The target, a DUF7455 domain-containing protein from Micrococcales: MPTTDSKTSEVQSTERQLTLSDRCDACGAAAYVHATLSSTGLDLMFCGHHANRVEANLLPQSSRWVDDRHLLTDGPA

The starting binder, a nanobody numbered sequentially along its chain: QVQLQESGGGLVQTGGSLRLSCKASGRTSSIKSMAWSRQAPGKQREFVASIRSSGRYMYYSGSVKGRFTVSRDNAKETVYLQMNDLKPEDSAVYYCAAYGAFRDDILDAIDDYWGRGTQVTVSS

Computed backbone of the complex, before any changes:
């Protein structure tokens, strides 16, 4: 274990909540959104692309929306 | 494509326990998540507990957390809900739901499946 620590940058996205073993339910790519539907409690997982497509429909219906899309590397800032 | 059958409901006294089962059949390899919901007369259906097919993620409503446990038997395609310390407000029809594999048209519809429900009645 690293002894520490907060040496990692605050922008390192230490809030990653999904792992690379979590897969998009639509295509099997790594998931970056994990949603829970309010009415059914069913868990849905989406890659960045499918999350972008479904968000307008599903976010209002979700009791949880764990969103790691800020971790997608679309190029240098 | 997926059929769900709940069992294990019944009449139990306050403080008692029941274990519900939900057996999935059909194209079960496409199932990504299974969940328990419940509906009391005159109320909206509410979420109870869910489990991913991987077994890694289990989530509970606040009203049942600490009293109910969801689990999965991969070999039998069965999800269980162990309900302990039951209260009269837990009385409801309990439904199993499953969320199947998405297709290219995921954006238009979520392909979910529901069982017929099993009644749980907790007497005071």
């Amino acid at each position: 274990m690293p002894t520490t620590d907060s040496k990692t940058s605050e922008v390192q996205s230490t809030e990653r909540q999904l792992t690379l073993s979590d897969r998009c339910d639509a295509c099997g790519a790594a998931a970056y959104v994990h949603a829970t539907l309010s009415s059914t409690g069913l868990d849905l997982m989406f890659c960045g692309h499918h999350a972008n497509r479904v968000e307008a429909n599903l976010l209002p219906q979700s009791s949880r929306w764990v969103d790691d899309r800020h971790l997608l590397t679309d190029g240098p800032a | 494509q997926v059929q769900l059958q709940e069992s294990g409901g019944g009449l139990v006294q306050t403080g008692g326990s029941l274990r519900l089962s939900c057996k999935a059949s059909g194209r079960t390899s496409s199932i990504k998540s299974m969940a328990w919901s419940r509906q009391a007369p005159g109320k909206q259906r509410e979420f109870v507990a869910s489990i991913r097919s991987s077994g890694r993620y289990m989530y509970y409503s606040g009203s049942v957390k600490g009293r109910f446990t969801v689990s999965r038997d991969n070999a039998k395609e069965t999800v269980y809900l162990q309900m302990n310390d039951l209260k009269p407000e837990d009385s409801a029809v309990y439904y199993c739901a499953a969320y199947g594999a998405f297709r290219d048209d995921i954006l238009d519809a979520i392909d979910d499946y529901w069982g017929r429900g099993t009644q749980v009645t907790v007497s005071s």

The site centres on the target's T40 to M45, a loop-and-strand stretch where hydrophobic L42 and L44 flank acidic D43. Nearby are a loop carrying D22 and D25, strand residues H34 and R64, and helical L58. All three binder CDRs and some framework residues reach this surface.

Every structure and binding effect here comes from prediction, not laboratory measurement. Each mutant is compared with the baseline, the best design so far.

## Mutant 1: S33R, S50G, Y99R

This variant is annotated as affinity-lowering in the prediction. In the baseline, binder S33 (CDR1) and S50 (CDR2) hydrogen-bond to the backbone of target D43 and G41 respectively, while Y99 (CDR3) lies against target D25, L42 and L44. Arginines may fit poorly here, but the mutant has no reliable pose and no single replacement can be blamed.

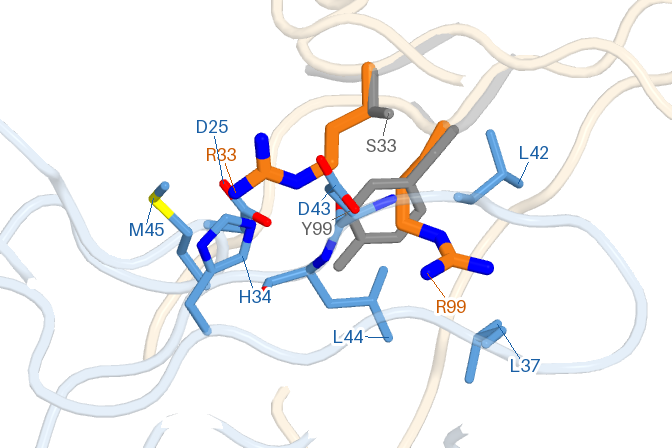
Y99R and S33R laid onto the earlier pose near target D25, L42 and D43, with old side chains gray, new ones orange and target residues blue. Only one of the repeated predictions is pictured each time, with dashes for its possible hydrogen bonds; only those that persist from model to model count as bonds in the text.

## Mutant 2: M58R

The M58R variant is predicted to roughly keep its affinity. Binder M58, in CDR2, has no lasting target contact to lose. The mutant's pose is uncertain, and the baseline stays.

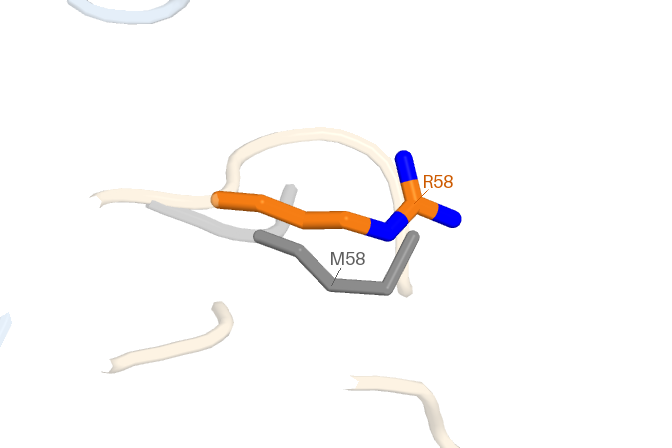
M58R, with no target residue close enough to draw.

## Mutant 3: R52L

Swap in R52L and the model expects a weaker binder. In CDR2, R52 forms a salt bridge with target D25, hydrogen-bonds to the D43 backbone and rests against D43 and M45. Leucine cannot supply those polar interactions, a likely explanation, although no dependable pose emerges.

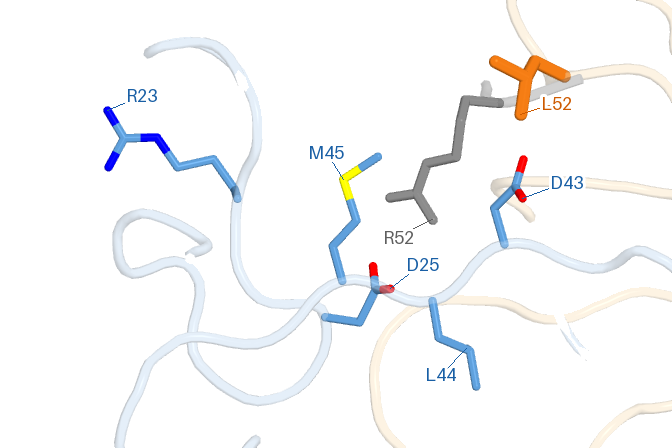
R52L beside target D25, D43 and M45.

## Mutant 4: D112I

Variant D112I is annotated as strongly affinity-enhancing in the prediction. The binder's CDR3 aspartate only grazes target T40 and L42, whereas isoleucine settles against L42. Replacing a charge with a hydrocarbon beside this leucine probably outweighs the losses elsewhere, which include binder S37's hydrogen bond to the target T40 backbone. This mutant becomes the baseline.

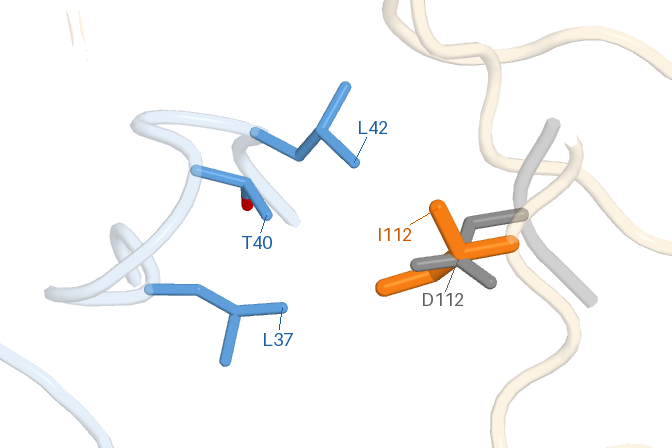
D112I among target L37, T40 and L42.

## Mutant 5: Y59F, D105Y, I110L

This variant gains predicted affinity. In CDR2, F59 keeps the ring's contact with target H34, D43 and R64 but gives up the hydrogen bond to R64. In CDR3, position 105 only brushes target R53 before and after, and position 110 trades firm contact with target L44 for light contact with L44 and L58.

Elsewhere, binder R52 adds a salt bridge to target D43, F102 gains target contacts, and I106 and L107 lose some. This comparison cannot divide the credit, and all three replacements enter the baseline.

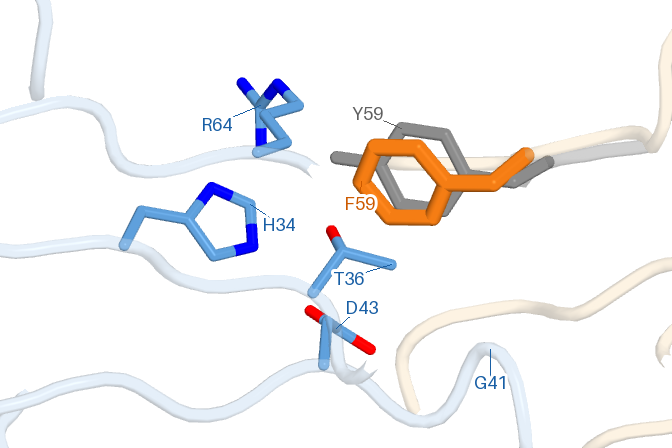
Y59F beside target H34, D43 and R64.

## Mutant 6: R52H

Swap in R52H and the binder is predicted to end up much weaker. Histidine still touches target D43 and M45 and hydrogen-bonds to D25, but the salt bridges and the D43 backbone bond disappear. Binder Y99 also loses its hydrogen bond to D25. A shorter, mostly neutral side chain seems unable to serve both aspartates.

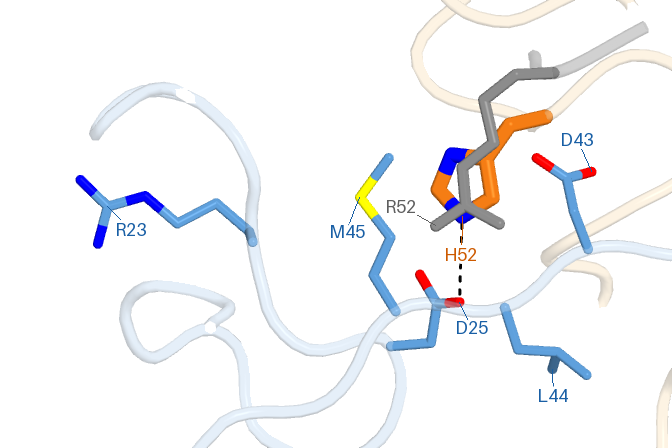
R52H near target D25, D43 and M45.

## Mutant 7: S50N

The prediction marks S50N as affinity-lowering. Asparagine preserves serine's hydrogen bond to the target G41 backbone, and binder I112 gains contact with target T40. However, binder S33 loses interactions with target L42 and D43, and F59 with D43. The larger side chain may disturb its neighbours' fit.

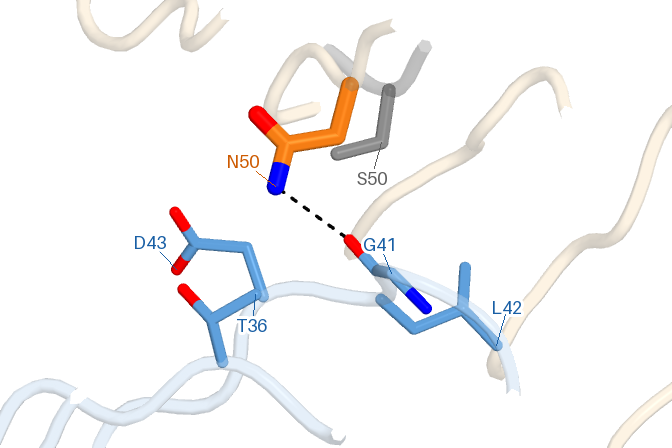
S50N beside target G41, L42 and D43.

## Mutant 8: L110G

The L110G variant loses a great deal of predicted affinity. Leucine only skims target L44 and L58, and glycine makes no lasting contact. Binder L107 picks up target L58, while S33 loses target L42. These modest changes hardly explain so large an effect; glycine may also loosen CDR3.

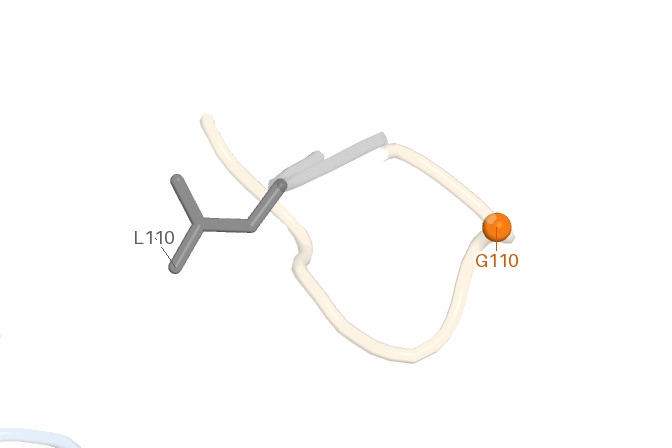
L110G, with the old binder laid onto the new pose and no target residue close enough to draw.

## Mutant 9: R56K, M58R

Swap in this CDR2 pair and the model expects a stronger binder. K56 retains the salt bridge to target D22 and adds hydrogen bonds to T19 and S21, while position 58 still makes no stable contact. Binder F102 loses target A26 and F46. Lysine is the likelier contributor, since M58R alone changed little on an earlier baseline, but R56K is never tested alone. Both replacements join the baseline.

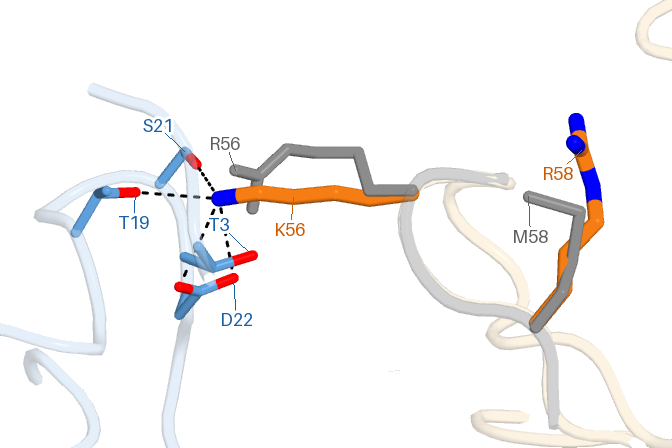
R56K and M58R with target T3, T19, S21 and D22.

## Mutant 10: F102S, R103S

This variant is annotated as lowering predicted affinity. Neither CDR3 position holds a persistent target contact in the baseline or the mutant, so contacts do not explain the result. An effect on the loop's shape is possible.

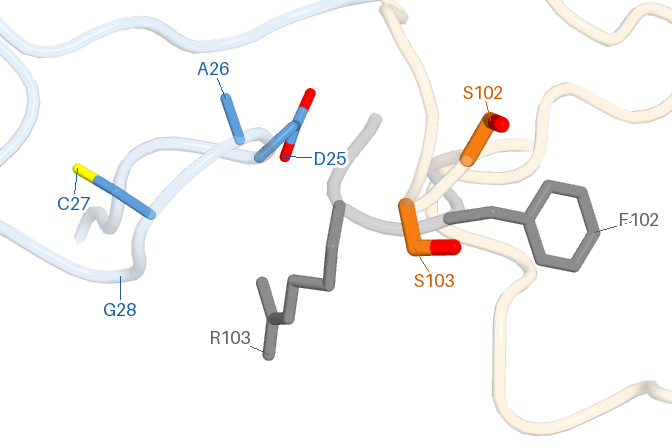
F102S and R103S near target D25, A26, C27 and G28.

## Mutant 11: R103S

The R103S variant keeps about the same predicted affinity, and the baseline stays. Neither arginine nor serine engages the target consistently. By inference, mutant 10's loss comes from F102S, alone or in combination with R103S.

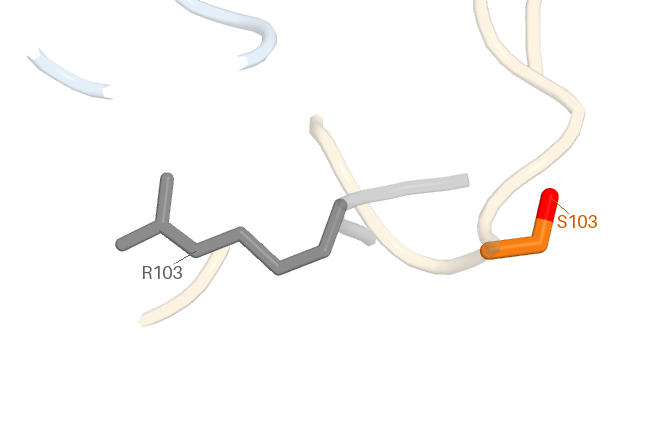
R103S, with the old binder laid onto the new pose and no target residue close enough to draw.

## Mutant 12: M34T, R52H

Swap in M34T and R52H and the modelled binder ends up far weaker. Binder position 34, in CDR1, only grazes target L42 either way. H52 again replaces the salt bridges with a hydrogen bond to target D25. The pose shifts, binder F47 leaves target T40, and Y99 loses its bond to D25. Mutant 6 points to histidine as the likely cause.

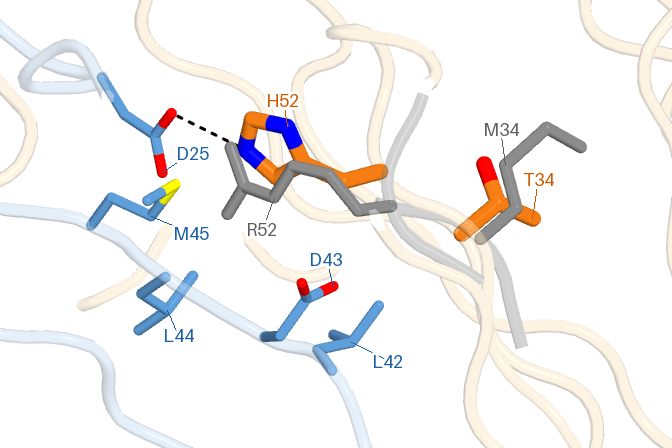
R52H and M34T near target D25, L42, D43 and M45.

## Mutant 13: R52H

On the current baseline, R52H alone is annotated as sharply lowering predicted affinity. Histidine stays against target D43 and M45 but keeps none of arginine's salt bridges or hydrogen bonding. A large loss therefore does not require M34T.

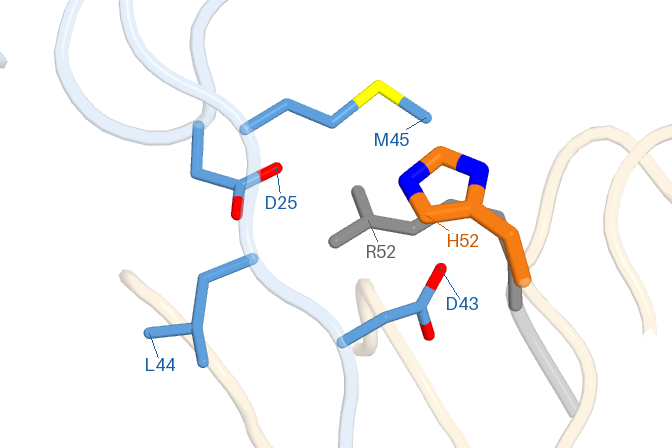
R52H beside target D25, D43, L44 and M45.

## Mutant 14: M34T, R52H, F102S

This variant loses much of its predicted affinity. Binder T34 stays at the margin of target L42, and S102 now brushes target A26. H52 hydrogen-bonds to target D25 without the salt bridges, and binder F47 and Y99 suffer the same losses as in mutant 12. Nothing here appears to compensate for removing the arginine.

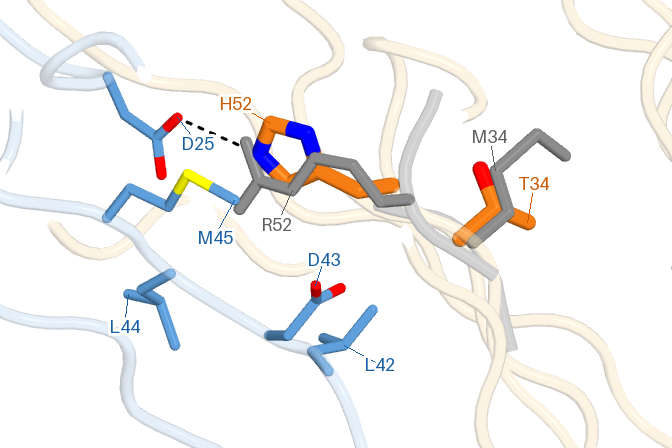
R52H and M34T with target D25, L42, D43 and M45.

## Mutant 15: F59Y

Swap in F59Y, restoring the original tyrosine, and the prediction is a much weaker binder. The hydrogen bond to target R64 returns, but the ring loses target H34 and D43, and binder S33 loses target L42. The hydroxyl may draw the ring out of a better seat. This supports Y59F as a contributor in mutant 5.

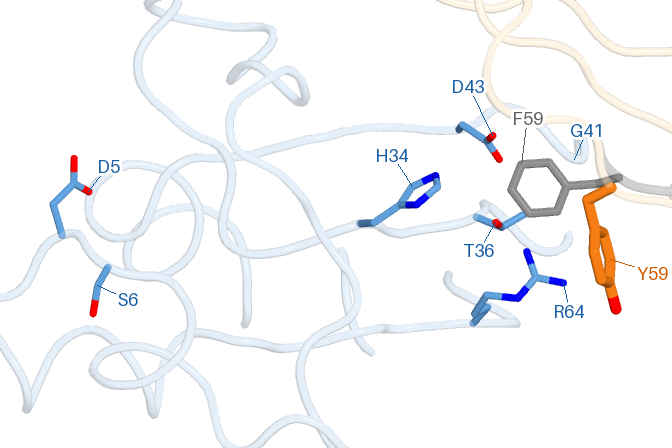
F59Y among target H34, D43 and R64.

## Mutant 16: M34E, R58Y, A97M

The model annotates this variant as strongly affinity-lowering. Binder E34, like methionine, only skims target L42. Y58 gains a hydrogen bond to the target P2 backbone, and M97 meets target T40 where alanine grazed L42. The pose shifts, and binder S33 loses interactions with target L42 and D43. Charge at 34 or bulk at 97 could be responsible, but neither is isolated.

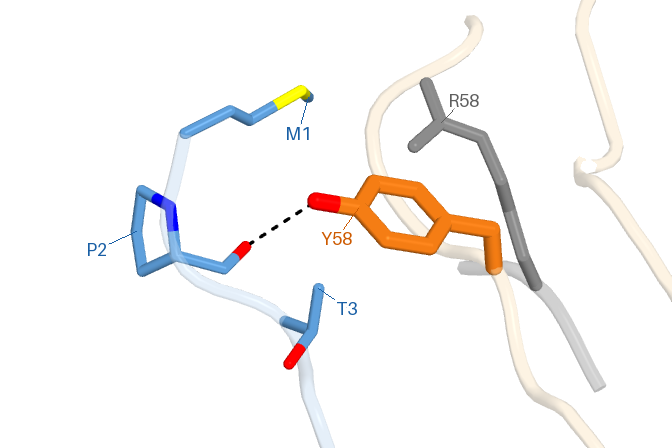
R58Y near target M1, P2 and T3.

## Mutant 17: K32R

The K32R variant essentially keeps its predicted affinity. This CDR1 residue lies against target D25 in both forms, and arginine adds a salt bridge, while binder L110 loses target L58. The bridge may add little because binder R52 already pairs with D25. The baseline keeps lysine.

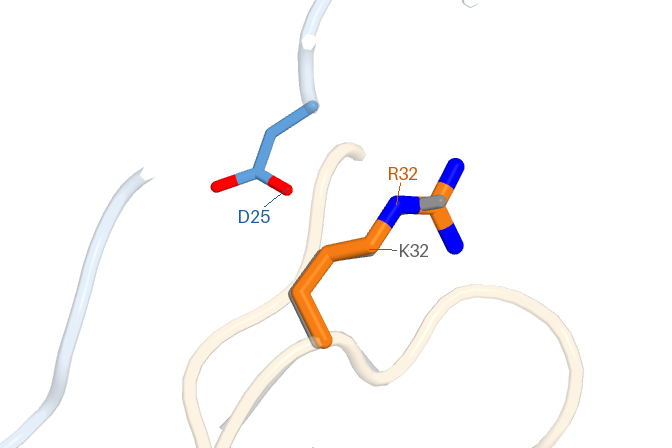
K32R beside target D25.

## Mutant 18: Y57P, R58E, A109L

Swap in these three and the binder is expected to end up far weaker. In CDR2, Y57 contacts target T3, D22, H34 and M45 and hydrogen-bonds to D22, whereas binder R58 and A109 have no regular partners. Proline removes that ring and constrains the backbone, making it the main suspect, but the pose is unreliable and the replacements are not separated.

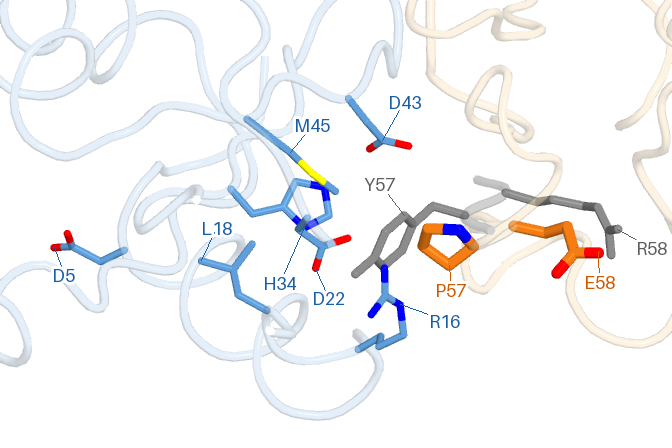
Y57P and R58E near target D22, H34, D43 and M45.

## What the target wants

The best design overall is mutant 9: QVQLQESGGGLVQTGGSLRLSCKASGRTSSIKSMAWSRQAPGKQREFVASIRSSGKYRFYSGSVKGRFTVSRDNAKETVYLQMNDLKPEDSAVYYCAAYGAFRDYILDALDIYWGRGTQVTVSS

It carries R56K, M58R, Y59F, D105Y, I110L and D112I. It is predicted to bind far better than the start, with a confidently modelled interface.

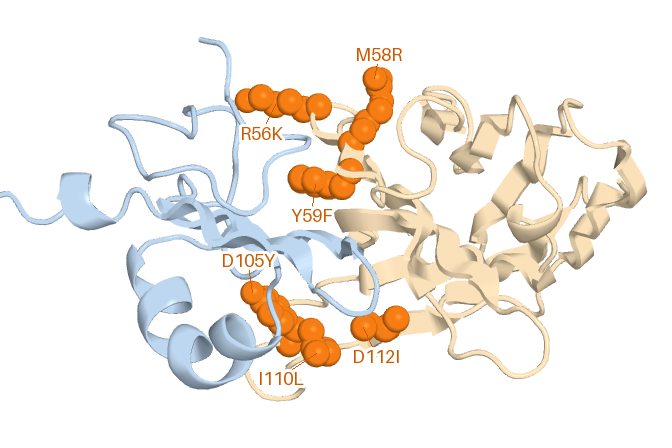
The final complex, with the target pale blue, the binder pale orange and side chains that differ from the start as orange spheres.

The predictions favor positive charge facing the target's aspartates: arginine at binder position 52 for D25 and D43, and lysine at 56 for D22, though the latter's evidence comes from a paired change. They favor hydrophobic side chains facing the target's leucines, with isoleucine at 112 against L42 and leucine at 110 against L37 and L58.

Aromatic rings carry much of the rest. Phenylalanine is preferred over tyrosine at binder position 59, beside target H34, D43 and R64. Binder Y57 and Y99 look worth keeping, although each is changed only alongside other residues. Along target G41 to D43, small serines at binder positions 33 and 50 supply backbone hydrogen bonds. Binder positions 32 and 103 tolerate the replacements tried, as does 58 with arginine.

The predictions argue against histidine or leucine at 52, asparagine at 50, glycine at 110, aspartate at 112 and probably serine at 102. They also caution against judging a replacement by one new hydrogen bond or salt bridge, since the fit of the surrounding residues can matter more.